# Mutating a minibinder against shikimate kinase

The target was shikimate kinase from Spirochaetota, possibly a single domain of it.

Target sequence: MTHSGNIILLGMKHAGKTTVGKQLAKSLNRPFFDTDDCIRELSGKTPRELWAKEGAPLMMHWETKACEQVLKEYSTNNPNGSYCVLATGGGIADNTDACTILSKAGTLIFLSTELEILFERIQASAQKDGCLPPFLQGPDPHNAFNELFSRRTPIYAKLATVSIETGRNSPPQILKKIMDLLTDV

Starting binder: MSREEIRAELRRLKQRKQALIARLQQIPRENPPGDEEGAEEAERLRAEIQRAFDRRQRLKEELQ

Predicted complex (target, then binder):
Amino acid sequence: MTHSGNIILLGMKHAGKTTVGKQLAKSLNRPFFDTDDCIRELSGKTPRELWAKEGAPLMMHWETKACEQVLKEYSTNNPNGSYCVLATGGGIADNTDACTILSKAGTLIFLSTELEILFERIQASAQKDGCLPPFLQGPDPHNAFNELFSRRTPIYAKLATVSIETGRNSPPQILKKIMDLLTDV
Amino acid sequence: MSREEIRAELRRLKQRKQALIARLQQIPRENPPGDEEGAEEAERLRAEIQRAFDRRQRLKEELQ
Repeated sequence: MTHSGNIILLGMKHAGKTTVGKQLAKSLNRPFFDTDDCIRELSGKTPRELWAKEGAPLMMHWETKACEQVLKEYSTNNPNGSYCVLATGGGIADNTDACTILSKAGTLIFLSTELEILFERIQASAQKDGCLPPFLQGPDPHNAFNELFSRRTPIYAKLATVSIETGRNSPPQILKKIMDLLTDV
Repeated sequence: MSREEIRAELRRLKQRKQALIARLQQIPRENPPGDEEGAEEAERLRAEIQRAFDRRQRLKEELQ
């Protein structure tokens, strides 16, 4: 199955972007990239480490560089026709420069997951890791997450070519919906 | 709707959605500060794409 252009996945952390993106890339026989991994490769630090050291501006600087590097090589203007699947970090919504790059680079799909489902996943992840993410360690983690969710969700929706409501669907079920979007027949 | 009518509508909506995506991709993606017509058309196209996709998903559920 051949699909024109890059496929870029947007959404909150725990929406399934990386898992679905890897499965999609395998199905399309394309390389898969994750902006967080690209940031680590370019800067030598994870996004969390960059944020902790110098805050949002440093993290966003490397995030923009990561997007530029991947999408320059896999440009829709590339005469070789090589395309990728790119999963973005949840913070991409706050990075206007990166969003501008992404909006020109392919088909943008927002994996839209309900707030309570995401929060359940955050809590499950925190039990395995031993703590909530630092951003959520204040006195009201649900409200802090709700504020982040409410701010970012409209931005993803406005950027996206299409939003796909994930609900509690498994990654293969979400992949099936994406493949329905992408196939010519 | 009969099952065959649903399948025909699914095919029509898929073709419509793909045509809308192709048109959306041809609107300039540079930041044209004075091109409000392009931005408004892009927004309308995204809404149409979303409606076609959502209707396809609902009709596929009806075939189950």

All structures were predicted, and each effect reflects a computed score of the interface rather than a measurement.

## Polar contacts at target S163 and D180

The first variant combined the binder mutations Q50N and Q57L. Q50 had hydrogen-bonded to the backbone of target S163, and Q57 to target D180. Predicted affinity fell sharply. The binder could no longer be placed reliably; perhaps the shorter asparagine could not reach the backbone, while leucine had no polar group to offer the aspartate.

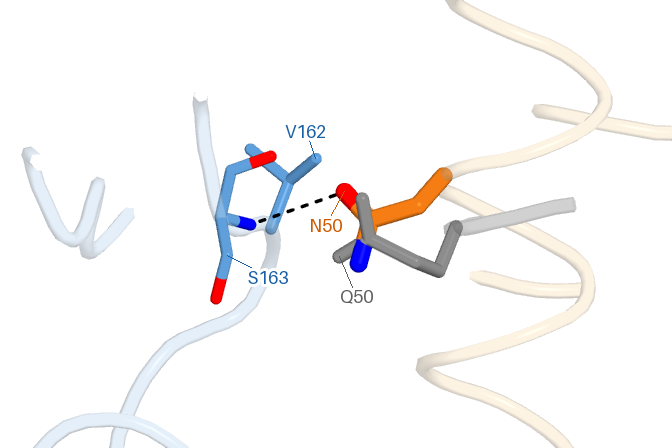
Q50N beside target V162 and S163, with the old side chain gray, the new one orange and the target's residues blue. These views use one predicted model apiece and draw its polar contacts as dashes; the text goes by what most predictions agree on, which may be fewer bonds.

I21V and K60R were also made from the starting design, where I21 grazed target L181 and K60 formed a salt bridge with target D180. The pair was computed to be highly unfavorable. Although both mutations were conservative, no dependable pose emerged, leaving no contacts to explain the loss.

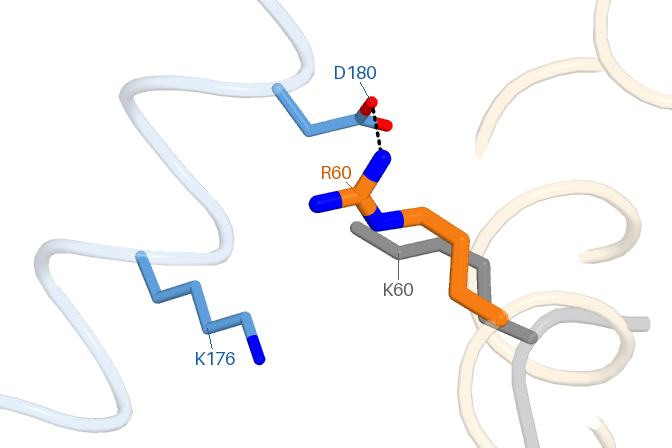
K60R with target K176 and D180.

## Around target S103, K158 and T107

P28M in binder helix 1 and E43D in helix 2 changed two residues that lacked any consistent target contact. This variant was far superior by the score and became the parent. M28 rested against target S103, and D43 formed a salt bridge with target K158. Elsewhere, binder L24 met target T161, and binder K14 and Q18 made new contacts with target D184, Q18 giving up its bond to the target T183 backbone. Added packing and charge pairing may have seated the binder better, but neither mutation was tested alone.

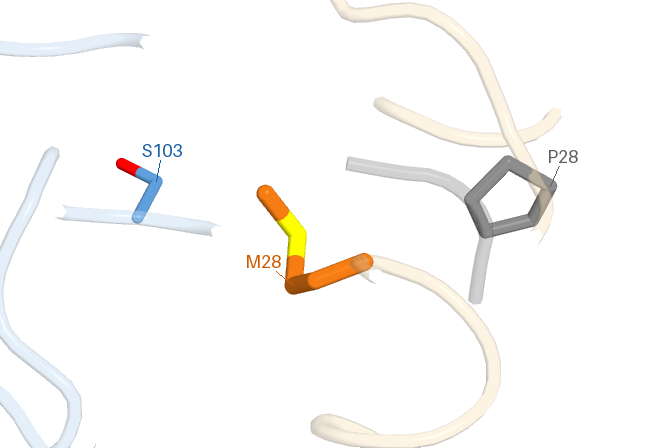
P28M near target S103, with the earlier binder overlaid on the variant's pose.

In this parent, I21 lightly brushed target T161 and L181, and M28 lay against target S103. Introducing I21W and M28Q was predicted to be severely damaging. W21 spread over target T107, T161, V162 and L181, but Q28 found no steady partner. Binder K17 and L24 lost their packing, and binder Q25 lost its hydrogen bond to target T107, suggesting that the bulky ring gained contacts at its neighbors' expense.

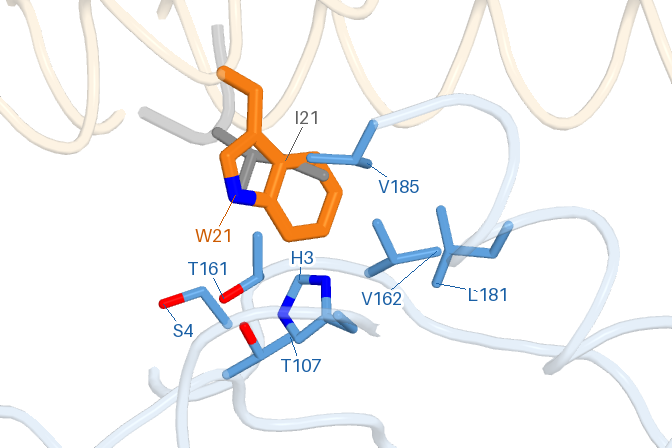
I21W among target residues including T107, T161, V162 and L181.

K14T and Q25M came next. K14 had packed against target D184 and bonded to its backbone, while Q25 had touched target S4 and hydrogen-bonded to T107. Predicted affinity fell. T14 lay against target D184 and V185, and M25 against target G106; binder R56 gained a backbone bond, and binder F53 lost contact with target K177. The new packing probably did not repay the hydrogen bonds lost at the mutated positions.

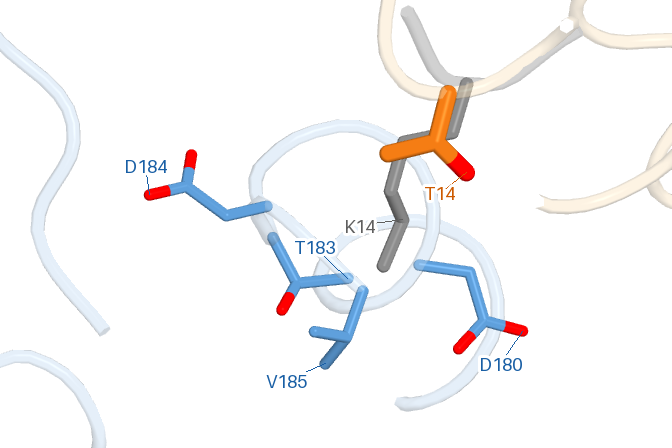
K14T with target D180, T183, D184 and V185.

## The target's C-terminal segment and the nearby T161

Q18L removed an amide that hydrogen-bonded to target D184, and the accompanying I49L reshaped a side chain resting on target T161. The variant was far inferior by the score. L18 scarcely reached D184, although L49 added target V162 and binder K17 gained a bond to the target T183 backbone. Depriving the aspartate of a polar partner was a plausible cost, though it could not be separated from the effect of I49L.

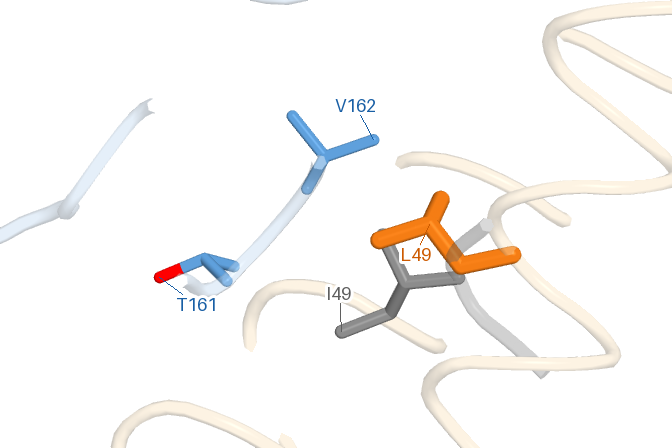
I49L with target T161 and V162.

Q25L was paired with K60Y, replacing the hydrogen-bond partner of target T107 and a salt-bridge partner of target D180. A large drop in predicted affinity followed. L25 touched target G106, while Y60 packed against D180 and hydrogen-bonded to it and to the target V185 backbone. These neutral contacts apparently could not make up for the lost charge pair and T107 bond.

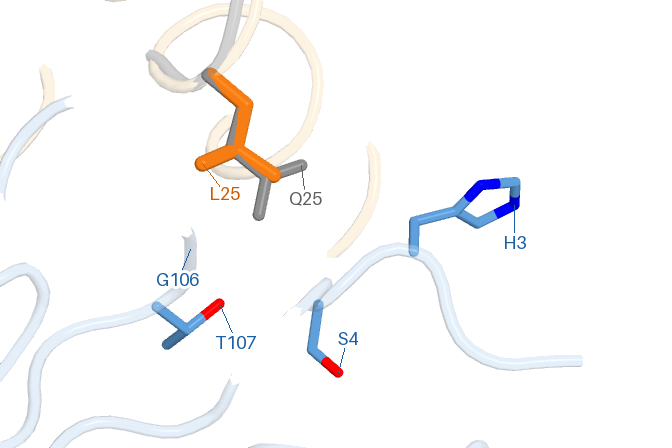
Q25L with target H3, S4, G106 and T107.

Another variant carried Q25T and Q57W, at glutamines that had bonded to target T107 and D180, respectively. It was computed to be unfavorable. T25 made no lasting contact, whereas W57 lay across target K176, K177 and D180 without the former hydrogen bond. Threonine was probably too short to reach, and the broad tryptophan surface did not appear to compensate.

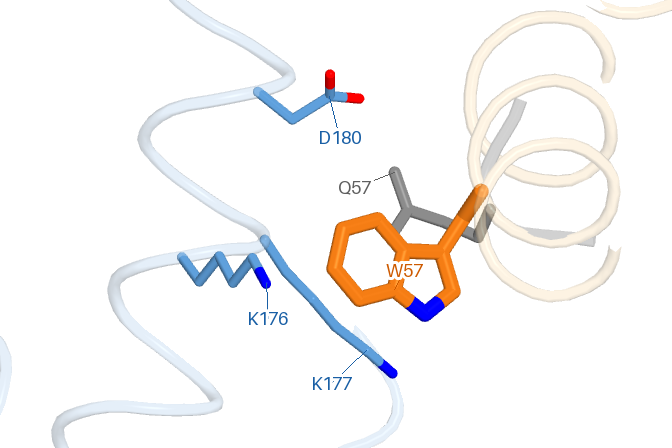
Q57W with target K176, K177 and D180.

K14V and L24N altered the lysine bonded to the target D184 backbone and the leucine packed against target T161. The result was inferior to the parent by the score. V14 kept the packing but not the bond, and N24 hardly touched T161. Binder R56 gained a backbone bond, while binder R46 reached T161 but came close to the like-charged target K158. That repulsion, the missing bond and the thinner packing at position 24 could each have contributed.

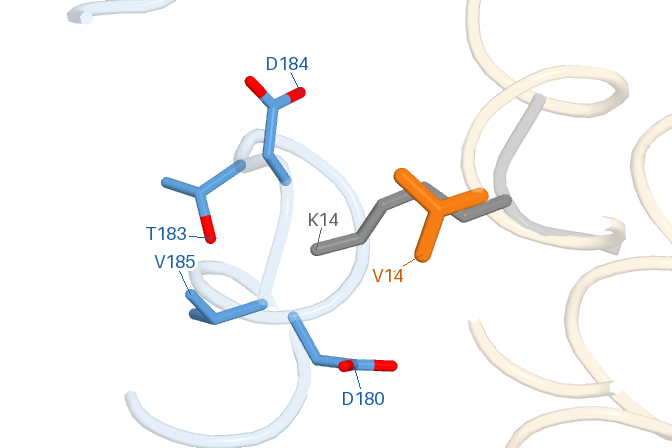
K14V with target D180, T183, D184 and V185.

## Along the target strand from V162 to I164

L24P changed the same leucine over target T161, and Q50R replaced the glutamine that lay along target V162 and S163 and bonded to the S163 backbone. Together they were predicted to be very damaging, and the binder's placement became uncertain. Proline may have disrupted helix 1, and arginine may have been too long to fit against the strand.

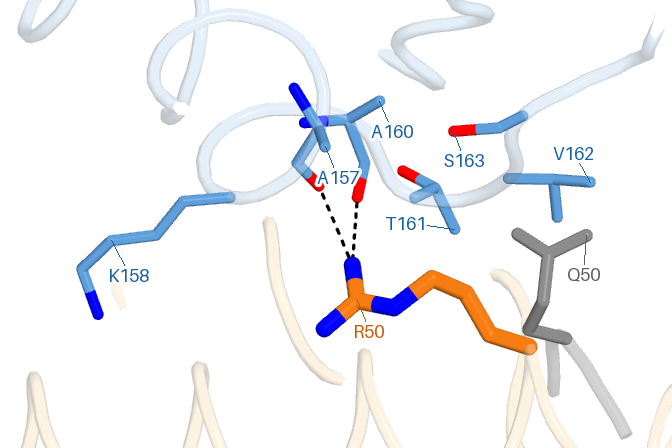
Q50R with target residues including K158, T161, V162 and S163.

R46Y and F53R were both in helix 2. R46 had hydrogen-bonded to the target K158 backbone, and F53 had nestled among target V162, I164, K177 and L181. Predicted affinity fell steeply, with no trustworthy pose. A positive charge in this largely nonpolar patch, beside a lysine, was a likely penalty, although the tyrosine may also have mattered.

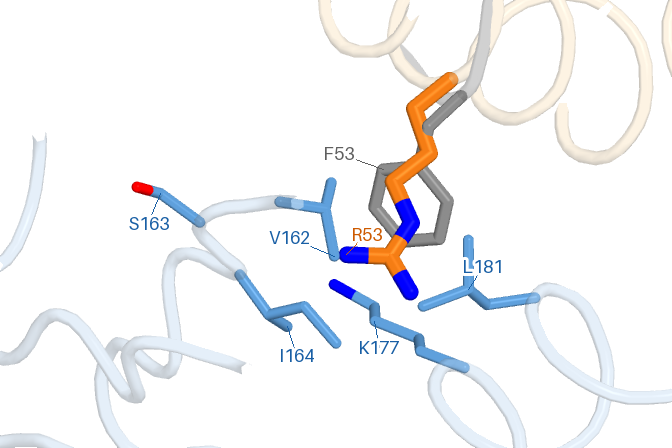
F53R with target V162, S163, I164, K177 and L181, the variant being overlaid on the parent's pose.

I21Q and Q57R replaced a light nonpolar contact with target T161 and L181 and a hydrogen bond to target D180. By the score, this variant was greatly inferior. Its pose was too uncertain for contacts to explain why. Arginine could in principle pair with aspartate, but it may have crowded binder R56 and K60, and glutamine may have suited L181 poorly.

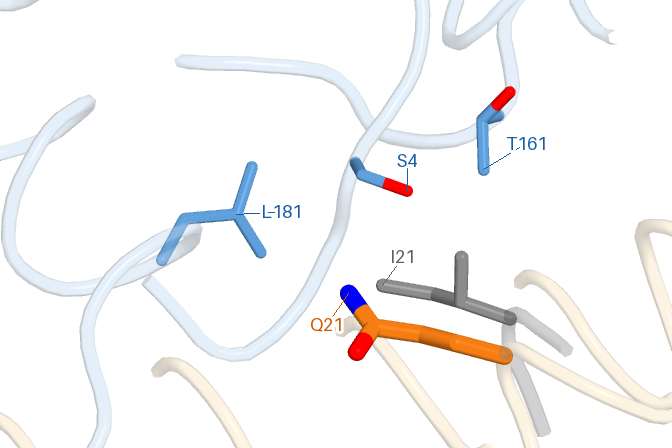
I21Q with target S4, T161 and L181.

F53V shrank the side chain in the patch formed by target V162, I164, K177 and L181, while K60R exchanged the lysine paired with target D180. The combination was computed to be strongly unfavorable. R60 kept the salt bridge, but V53 only skimmed V162 and L181. Binder R56 and Q57 lost their bonds to D180, as did binder Q18 to target D184. Underfilling the patch plausibly loosened the wider interface, though K60R, present in an earlier large loss too, could have shared the blame.

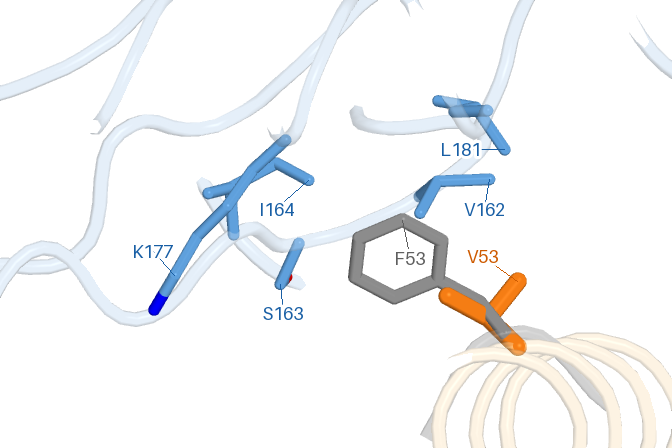
F53V with target V162, S163, I164, K177 and L181.

## Binder helix 1 against target D184 and T107

K14R and Q25N were made on the parent carrying M28 and D43. K14 had bonded to the target D184 backbone, and Q25 had contacted target S4 and T107. Predicted affinity rose, and this variant became the parent. R14 preserved the backbone bond and packing, N25 kept the T107 hydrogen bond without touching S4, and binder I21 now packed against target L181. The shorter amide may have let helix 1 settle closer, but neither mutation was isolated.

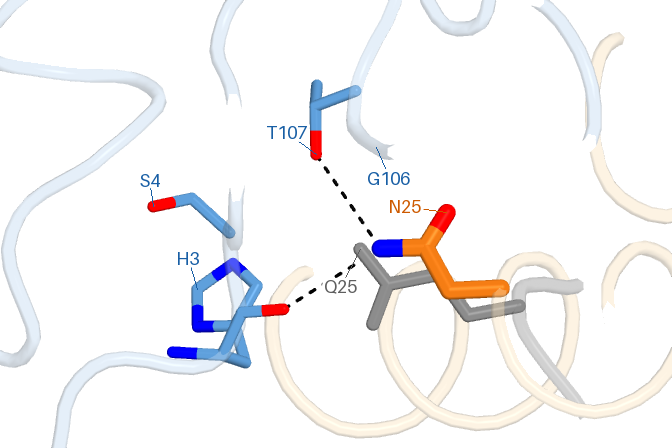
Q25N with target H3, S4, G106 and T107.

R14K was then combined with Q18K. R14 had bonded to the target D184 backbone, and Q18 had touched target H3 and hydrogen-bonded to D184. The pair was predicted to be tolerated, with essentially no change, so the parent was retained. K14 kept the backbone bond and added packing against target V185, while K18 formed a salt bridge with D184. This aspartate seemed to accept either an amide or a positive partner.

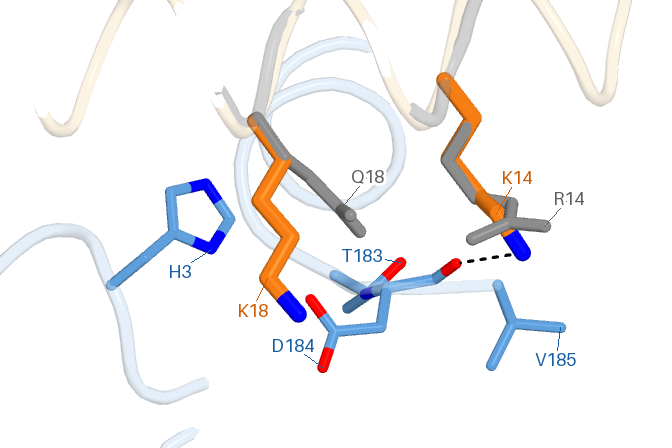
R14K and Q18K with target H3, T183, D184 and V185.

R14K, again at the contact with target D184, was also paired with A39E, at a position without steady target contact. Predicted affinity stayed about level, and neither mutation was kept. E39 remained unengaged. K14 formed a salt bridge with target D180 and bonded to the backbones of target D180, T183 and V185, and binder K17 and Q18 also gained backbone bonds. The contacts did not explain why these additions brought no benefit.

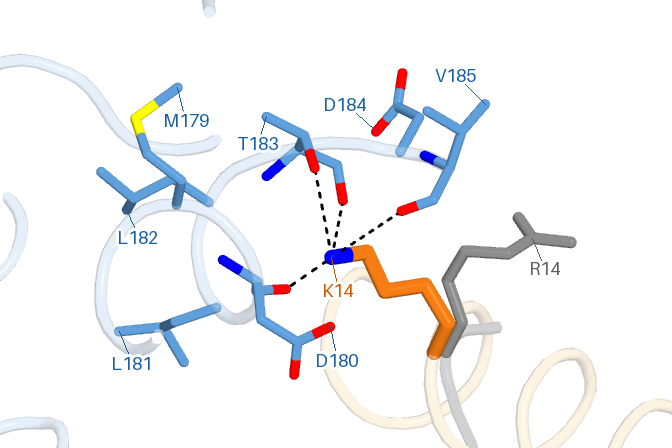
R14K alongside target residues M179 through V185.

## The whole interface

The best design carried K14R, Q25N, P28M and E43D. It was far superior to the start by the score, and its interface was confidently predicted.

Final binder: MSREEIRAELRRLRQRKQALIARLNQIMRENPPGDEEGAEEADRLRAEIQRAFDRRQRLKEELQ

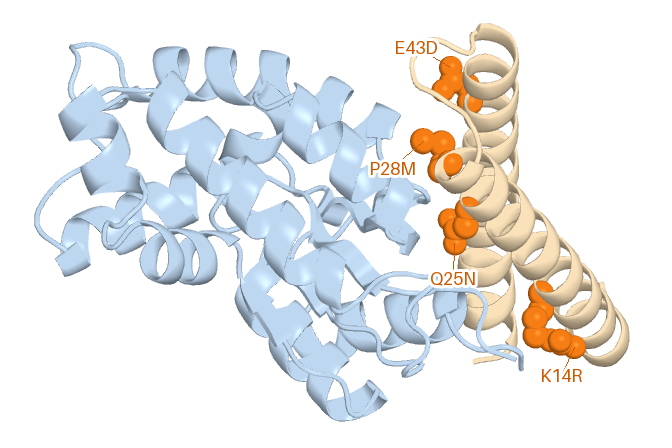
The final complex, with the target pale blue, the binder pale orange and side chains that differ from the start as orange spheres.

The predictions favored a nonpolar center surrounded by polar side chains of suitable reach, although paired mutations left each positional preference an inference. At the center, binder F53 supplied an aromatic ring for target V162, I164, K177 and L181. Medium-sized aliphatic residues supported it, with binder I21 on target L181, and binder L24 and I49 on target T161.

On binder helix 2, the favored arrangement placed Q50 against the target S163 backbone and R56, Q57 and K60 around target D180. Binder D43 paired with the charge of target K158, and binder R46 bonded to its backbone. On helix 1, the predictions favored lysine or arginine at 14 and glutamine or lysine at 18 for target D184, and an amide at 25 for target T107. Binder K17 on target L181 and binder M28 on target S103 completed that face.

The predictions argued against variants that shrank or charged position 53, made position 21 bulky or polar, put proline or asparagine at 24, or traded polar bonds for nonpolar contact. Even conservative mutations such as Q50N and K60R appeared in strongly disfavored variants, and extra contacts alone did not ensure higher predicted affinity.